Designing a minibinder against TonB

The target is TonB from a gammaproteobacterium, a protein that powers transport across the outer membrane.

Target sequence, possibly a single domain: MNLNFKFKAKRQGVFADGSYVPIFQVPPQYPRRAMERGIEGCVLLEYTVTIAGAVSNPTVIKAIPPNLFDRAATRAALRYKYKPLIRDGVAVPVEGVRQRITFVLESAEKGPGYIPANCVGQM

Starting binder, 84 residues: PPEAEEIEPEELELGNELGDTAYWSATRLGGRVRVTVSVLIRRGRQVELWPAEVDLPDPPRRSREELREIALELARQVVAEVRQ

Predicted complex (target, then binder):
């Protein structure tokens, strides 16, 4: 079966081979006020991945602009999943995991690797 | 309001020779289902993470196997678009 889906695939991260990579992410919900004002941005989160591969205790390390995308980013991150990390046959938690989440308004000129200008070099 | 039904994320085997992998999930709510994939694209010593999702009407109610097939097709379209 050959279905023609309408979908929005955006590159959310680039990782070194063998690094601890999320296996499942959801797009964050764009805050309405930011969308209406045309504001783009990014959030750097830090969290623990549990032995079950779930995200716990997300903390905002930096948000650009401050206090606009924080909640949307943390809500999205709480739905991420990782493959459990196994050490010596036992699942272990992974602390200090960082993820940058970008908030980008769609346009034909923005490729899938686009980063908002106010976020370049800031995380 | 009806409770959302979620399928735990599960690996999809893409069957390509490039080391790409994918995971999928689905959430049913009312008469709709959201199928989500996360596609991992291997580029040399780097892996890129590409999430994507679609919303579909869900009458008649699709089985888990049918949803997995939809997820696999979505993931393969993501690979094709990213690697063109």
């Amino acid at each position: 079966m050959n279905l023609n889906f309408k979908f929005k695939a955006k590159r959310q991260g680039v990782f070194a081979d063998g690094s601890y990579v999320p296996i499942f992410q959801v797009p964050p919900q764009y805050p309405r006020r930011a969308m209406e004002r045309g504001i783009e941005g990014c959030v750097l989160l830090e969290y623990t991945v549990t032995i079950a591969g779930a995200v716990s205790n997300p903390t905002v390390i930096k948000a650009i602009p401050p206090n606009l995308f924080d909640r949307a980013a943390t809500r999205a991150a709480l739905r991420y999943k990782y493959k459990p990390l196994i050490r010596d046959g036992v699942a272990v938690p992974v602390e200090g995991v960082r993820q940058r989440i970008t908030f980008v308004l769609e346009s034909a000129e923005k490729g899938p690797g686009y980063i908002p200008a106010n976020c370049v070099g800031q995380m | 309001p009806p409770e959302a039904e979620e399928i735990e994320p599960e690996e999809l085997e893409l069957g390509n020779e490039l080391g790409d992998t994918a995971y999928w999930s689905a959430t049913r709510l009312g008469g709709r289902v959201r199928v989500t994939v996360s596609v991992l694209i291997r580029r040399g010593r780097q892996v890129e993470l590409w999430p994507a999702e679609v919303d579909l009407p869900d009458p008649p109610r699709r089985s888990r196997e049918e949803l997995r097939e939809i997820a696999l097709e979505l993931a393969r379209q993501v690979v094709a678009e990213v690697r063109q």

The site comprises the target's strand from Lys10 to Ala16 and the loops around it. The binder's third strand pairs with that strand, its sheet covers target Phe24, and its helix lies against target Phe5 and Phe7. Nothing has been assayed, so all structures and effects on binding are predictions. Each round mutates the reference, the best binder so far.

Round 1. Is p.Gln46Arg + p.Ile70Glu + p.Glu81Trp likely to harm binding?

Result: No, it is likely neutral. On the third strand, Arg46 rests against target Val14 as glutamine did. In the helix, Glu70 gives up isoleucine's contact with target Phe5, and Trp81, like glutamate, only grazes target Phe7. The reference stays.

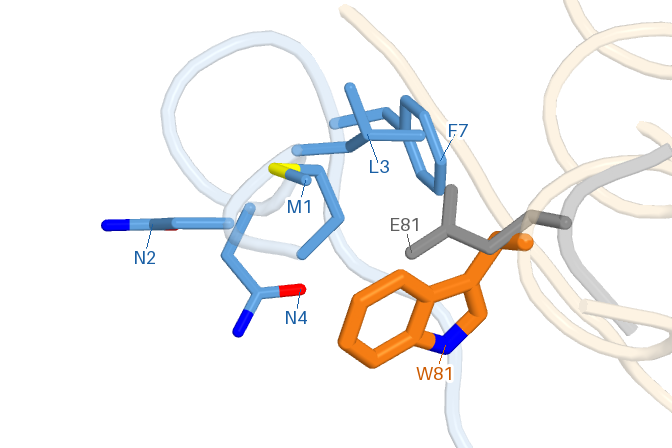
Binder p.Glu81Trp, old side chain gray and new orange, with target Leu3, Asn4 and Phe7 in blue. Only one of the repeated predictions is pictured each time, with dashes for its possible hydrogen bonds; the description keeps to bonds found in a majority of the models.

Round 2. Would p.Arg42Met + p.Leu49Ile + p.Gln77Met make the binder bind differently from the reference?

Result: No, predicted binding is essentially unchanged. Met42 drops a salt bridge to target Asp17. Met77 loses hydrogen bonds to the target backbone but still touches target Phe5 and Phe7. Ile49 preserves the strand pairing and adds target Val21 to its hydrophobic neighbors. The lost polar contacts may be dispensable or offset.

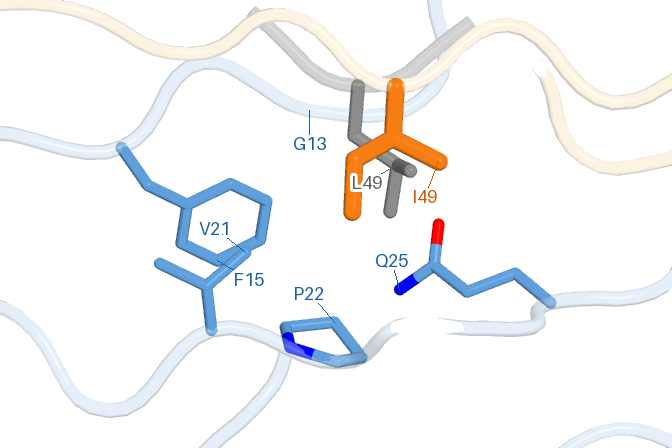
Binder p.Leu49Ile with target Phe15, Val21, Pro22 and Gln25.

Round 3. What is the predicted effect of p.Gln46Thr + p.Gln77Arg?

Result: Neutral. Thr46 still meets target Val14. Arg77 keeps glutamine's hydrogen bonds to the backbone of target Leu3 and Phe5, though not its contact with the nearby aromatic rings. Neither mutation is kept.

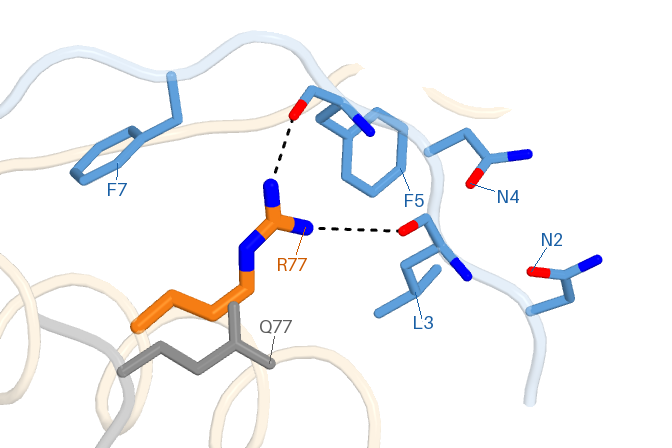
Binder p.Gln77Arg with target Leu3, Phe5 and Phe7.

Round 4. Should p.Leu74Ala + p.Gln77Asn be avoided?

Result: Yes, predicted binding drops. Leu74 lay against target Phe5 and Phe7, whereas alanine hardly reaches Phe7. The shorter Asn77 loses Phe5 and the backbone hydrogen bonds. Together they probably leave the rings poorly covered.

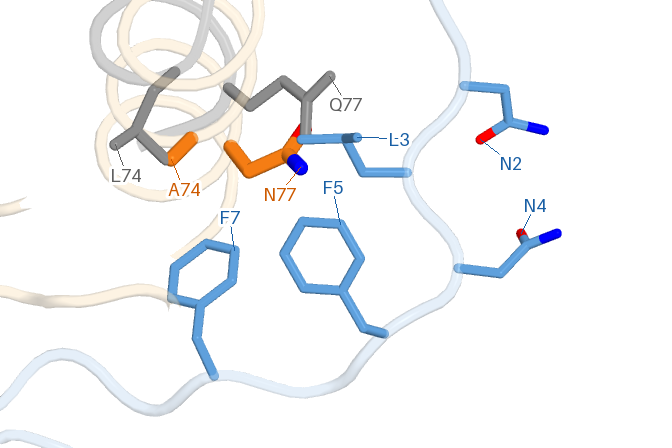
Binder p.Leu74Ala + p.Gln77Asn with target Leu3, Phe5 and Phe7.

Round 5. Does p.Ser25Val + p.Gln77Trp + p.Val78Ile compromise binding?

Result: Yes, severely, according to the prediction. Ser25, on the first strand, touched target Phe24, while helix residues 77 and 78 met target Phe7. All three grow, so crowding is possible, but the variant has no reliably modelled complex to show the cause.

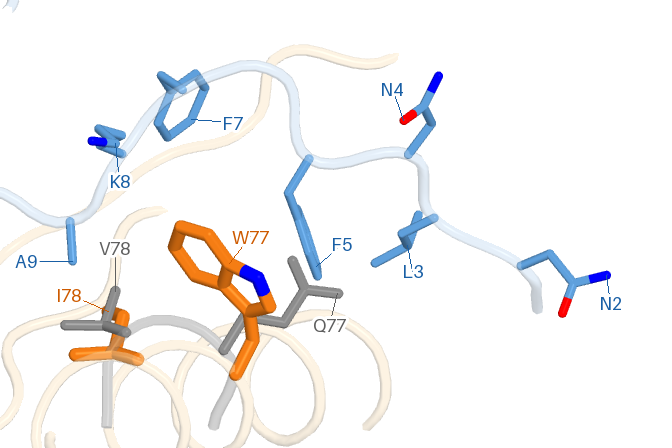
Binder p.Gln77Trp + p.Val78Ile with target Phe5, Phe7 and Ala9.

Round 6. Is p.Glu6Tyr + p.Leu40Arg + p.Gln77Arg likely to harm binding?

Result: No, it is likely very beneficial, and becomes the reference. Loop residue Tyr6 newly brushes target Lys81, while Arg40 on the second strand loses leucine's faint contact with target Val21 and Pro22. Arg77 lies along target Phe5 and Phe7, hydrogen-bonding to target Leu3's backbone, and binder Leu49 gains target Val21. These small shifts hardly explain the gain, and Arg77 also appeared in a neutral round.

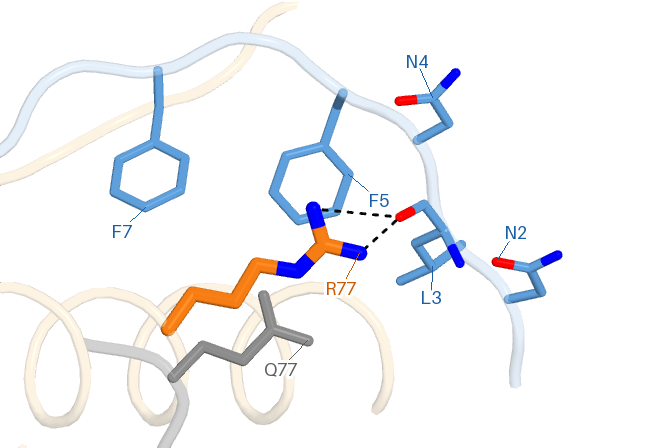
Binder p.Gln77Arg with target Leu3, Phe5 and Phe7.

Round 7. Would p.Thr27Glu + p.Pro51Val change how the binder holds the target?

Result: Yes, it is predicted to bind more strongly, and both mutations are kept. On the first strand, Glu27 turns a glancing contact with target Arg79 into a salt bridge. Val51 retains proline's contacts with target Gln12 and Gln25 through Pro27, and adds a backbone hydrogen bond to target Lys10. Unlike proline, valine has an amide hydrogen to offer for strand pairing. Either change could be responsible.

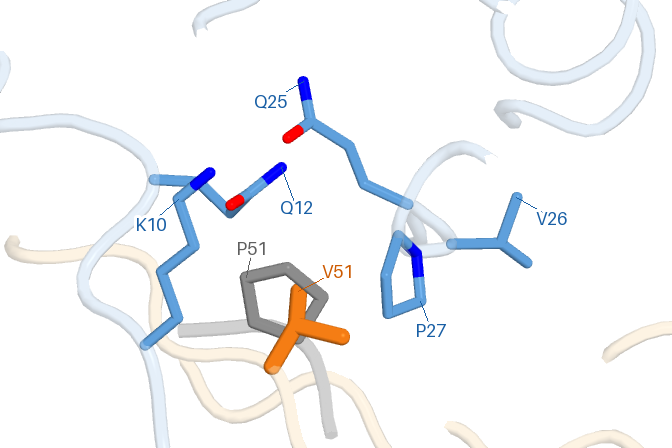
Binder p.Pro51Val with target Lys10, Gln12, Gln25 and Pro27.

Round 8. What is the expected effect of p.Asn16Ser + p.Arg45Pro + p.Gln46Thr?

Result: Neutral, so the reference stands. Loop position 16 stays clear of the target, Pro45 retains arginine's backbone hydrogen bond with target Asp17, and Thr46 still touches target Val14.

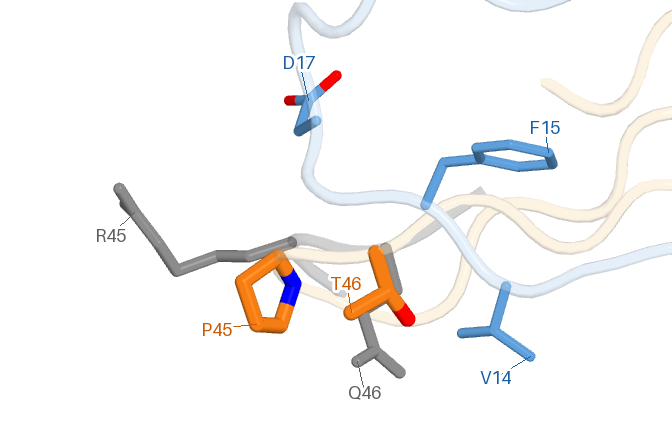
Binder p.Arg45Pro + p.Gln46Thr with target Val14, Phe15 and Asp17.

Round 9. Should p.Val51Thr + p.Ala52Met + p.Glu69Asp be avoided?

Result: Yes, modelled binding weakens. Thr51 gains a hydrogen bond to target Gln12 but loses target Val26 and Pro27, a nonpolar patch that plausibly suits valine better. Met52 reaches beyond target Ala9 to Phe7 and Lys8. In the helix, Asp69 releases target Met1, and Arg77 loses its hydrogen bond to target Leu3.

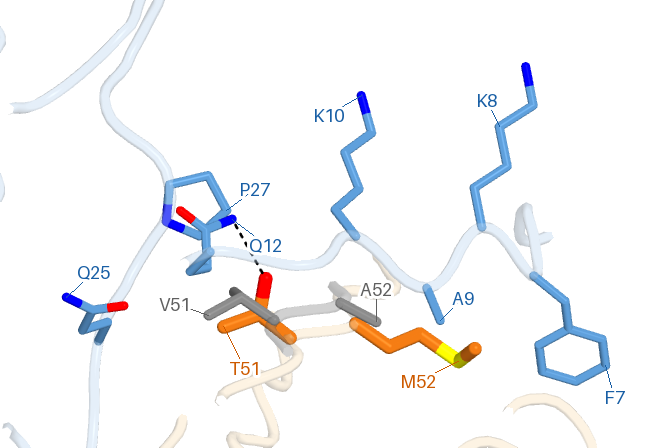
Binder p.Val51Thr + p.Ala52Met with target Phe7, Ala9, Gln12 and Pro27.

Round 10. Does p.Gly15Arg + p.Gln46Thr compromise binding?

Result: No, predicted binding is intact, though no better. Loop position 15 has no lasting target contact as either residue, and Thr46 again preserves the contact with target Val14. The reference stays.

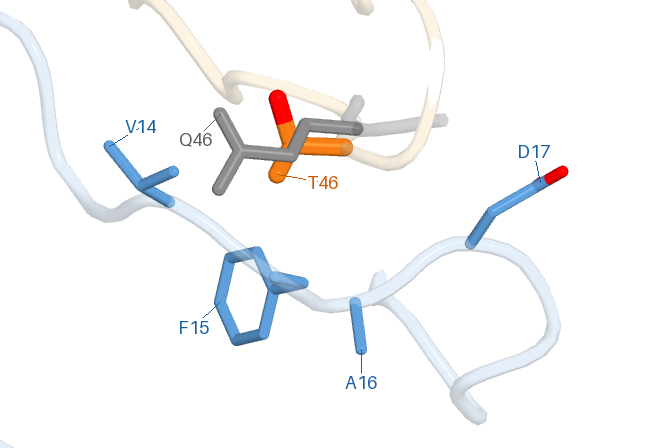
Binder p.Gln46Thr with target Val14, Phe15 and Asp17.

Round 11. Is p.Ser38Ala + p.Arg45Met + p.Glu48Thr likely to harm binding?

Result: Yes, it is likely very harmful. Ala38, on the second strand, still touches target Phe24 but lacks the hydroxyl that bonded to target Gln25's backbone. Thr48 stays against target Arg11 without the salt bridge, and Met45 keeps its backbone bond. Losing serine's anchor is a plausible cause, though it is not tested alone.

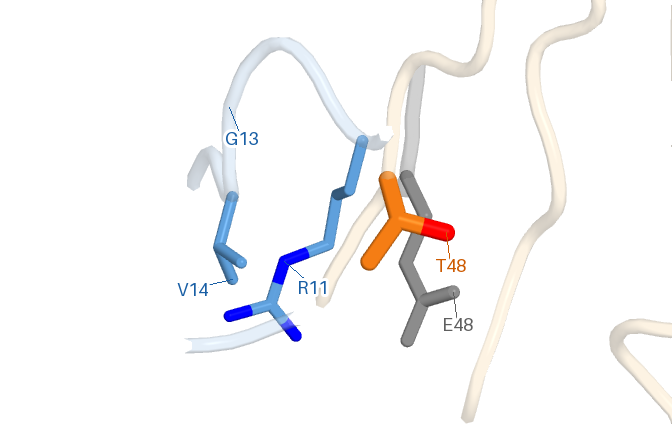
Binder p.Glu48Thr with target Arg11, Gly13 and Val14.

Round 12. Would p.Pro9Ala + p.Val47Ala + p.Leu74Asn alter binding relative to the reference?

Result: Yes, it is predicted to bind far more weakly. Loop residue Ala9 keeps target Phe24, and Ala47 keeps its backbone pairing with target Phe15. Polar Asn74, however, loses target Phe5 and only skims Phe7, echoing round 4 and suggesting that these rings need a sizable hydrophobic partner.

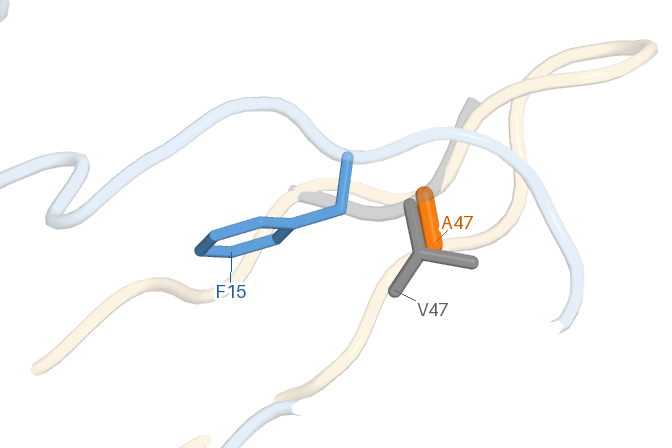
Binder p.Val47Ala with target Phe15.

Round 13. What is the predicted effect of p.Glu27Asp + p.Trp50Arg?

Result: Negative, and strongly so. The shorter Asp27 loses the salt bridge to target Arg79. Trp50 spread across target Ala9, Lys10, Arg11 and Pro112; arginine loses Lys10 and brings positive charge to an already basic stretch. Both changes may contribute.

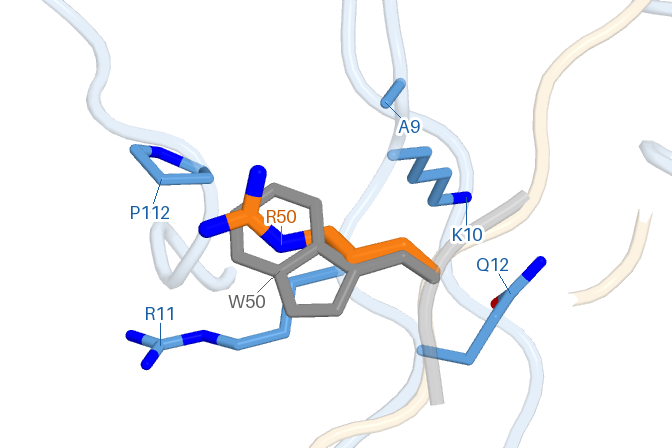
Binder p.Trp50Arg with target Ala9, Lys10, Arg11 and Pro112.

Round 14. Should p.Pro9Trp + p.Glu27Thr + p.Val51Met be avoided?

Result: Yes, predicted binding falls steeply. Thr27 forfeits the bridge to target Arg79. Trp9 trades target Lys81 for Ile23, and Met51 leaves target Gln25 through Pro27 for Phe24. Binder Tyr23, Ser25 and Thr36 all lose that phenylalanine, suggesting that the bulkier residues disturb its seat on the sheet.

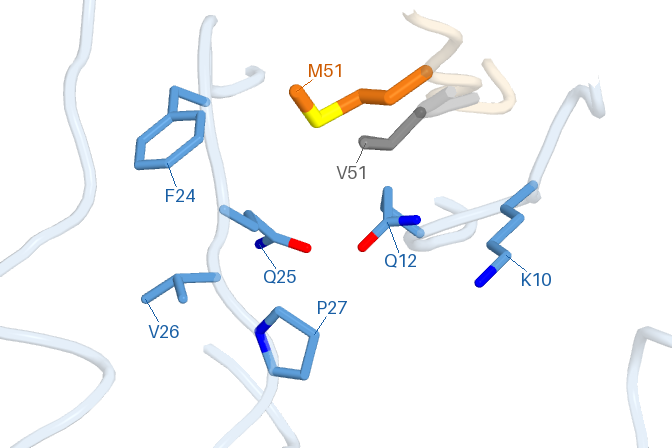
Binder p.Val51Met with target Gln12, Phe24, Gln25 and Pro27.

Round 15. Does p.Glu48Phe + p.Val51Ile + p.Ile70Thr compromise binding?

Result: Yes, the predicted loss is large. The mutations remove the charge facing target Arg11, enlarge the residue beside target Pro27 and make the helix contact with target Leu3 more polar. No dependable bound structure emerges, so the cause is unresolved.

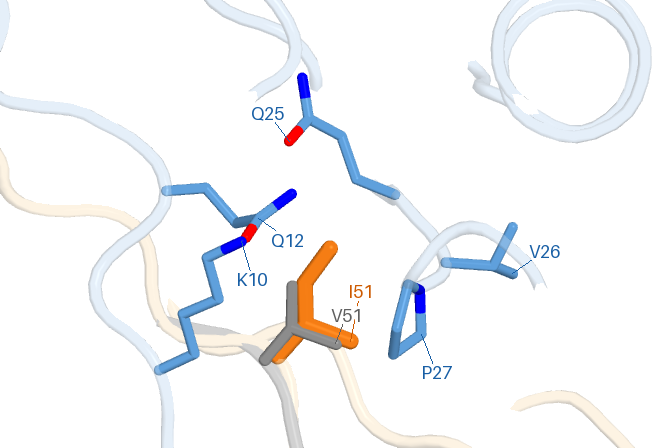
Binder p.Val51Ile, laid onto the reference's pose, with target Gln12, Gln25 and Pro27.

Round 16. Is p.Pro2Glu + p.Glu48Ser + p.Glu53Thr likely to harm binding?

Result: No, it is likely beneficial, and becomes the reference. Position 2 remains off the interface, and Thr53 keeps the contact with target Pro27. Ser48 surrenders the salt bridge to target Arg11, which is evidently not essential. Binder Val47 and Leu49 gain target Phe15, and Leu49 exchanges target Pro22 and Gln25 for Val21, so the strand may be settling better.

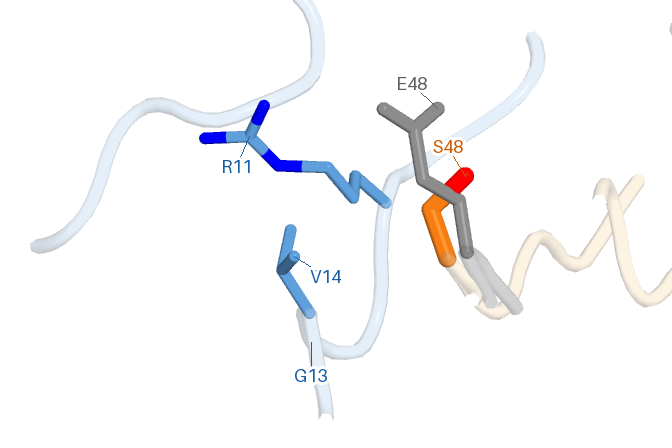
Binder p.Glu48Ser with target Arg11, Gly13 and Val14.

Round 17. Would p.Leu49Asn + p.Val51Tyr make the binder bind differently?

Result: Yes, far more weakly in the prediction. Strand pairing survives, and Asn49 and Tyr51 add hydrogen bonds to target Pro22's backbone and Gln12, respectively. Yet Asn49 loses target Val21, and binder Ala52 loses target Ala9. A polar group beside target Phe15, or tyrosine's bulk, may cost more than the new bonds return.

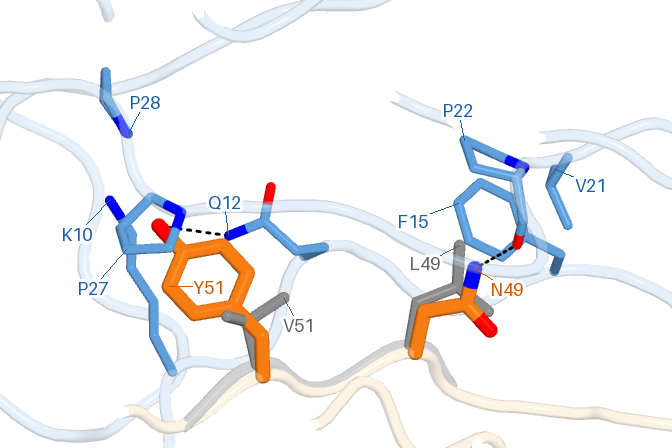
Binder p.Leu49Asn + p.Val51Tyr with target Gln12, Phe15, Val21 and Pro22.

Round 18. What is the expected effect of p.Glu27Lys + p.Leu49Asp + p.Leu74Met?

Result: Negative. Lys27 replaces the salt bridge with a like charge near target Arg79. Asp49 loses target Val21 and sets a carboxylate against target Phe15. Met74 retains both of leucine's aromatic partners, making the two new charges the likelier causes.

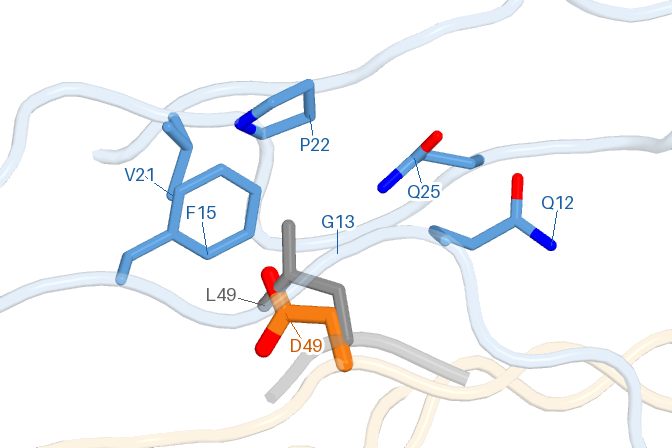
Binder p.Leu49Asp with target Phe15, Val21 and Pro22.

The best design comes from round 16 and carries p.Pro2Glu + p.Glu6Tyr + p.Thr27Glu + p.Leu40Arg + p.Glu48Ser + p.Pro51Val + p.Glu53Thr + p.Gln77Arg. It is predicted to bind far better than the start, with a confidently modelled interface.

Final sequence: PEEAEYIEPEELELGNELGDTAYWSAERLGGRVRVTVSVRIRRGRQVSLWVATVDLPDPPRRSREELREIALELARRVVAEVRQ

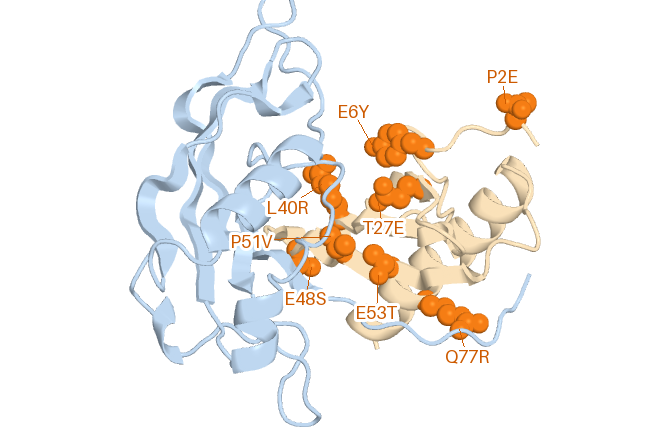
The final complex, target pale blue and binder pale orange, with side chains that differ from the start as orange spheres.

The predictions favor a binder whose residues 45 to 51 pair with the target backbone between Lys10 and Asp17. Along that strand they favor leucine or isoleucine at 49 against target Phe15 and Val21, tryptophan at 50 across target Ala9 to Arg11, and compact valine at 51 beside target Pro27. The helix is best served by hydrophobic Leu74 and a long side chain at 77 over target Phe5 and Phe7. On the sheet, Glu27 reaches target Arg79, Ser38 bonds to target Gln25's backbone, and Tyr23, Ser25 and Thr36 seat target Phe24.

Positions 15, 16 and 46 appear tolerant, and the salt bridges to target Arg11 and Asp17 seem optional. Since mutations always come in groups, individual roles remain inferences, but the predictions disfavor small or polar residues at 74, polar ones at 49, bulk at 51, arginine at 50, and losing the glutamate at 27.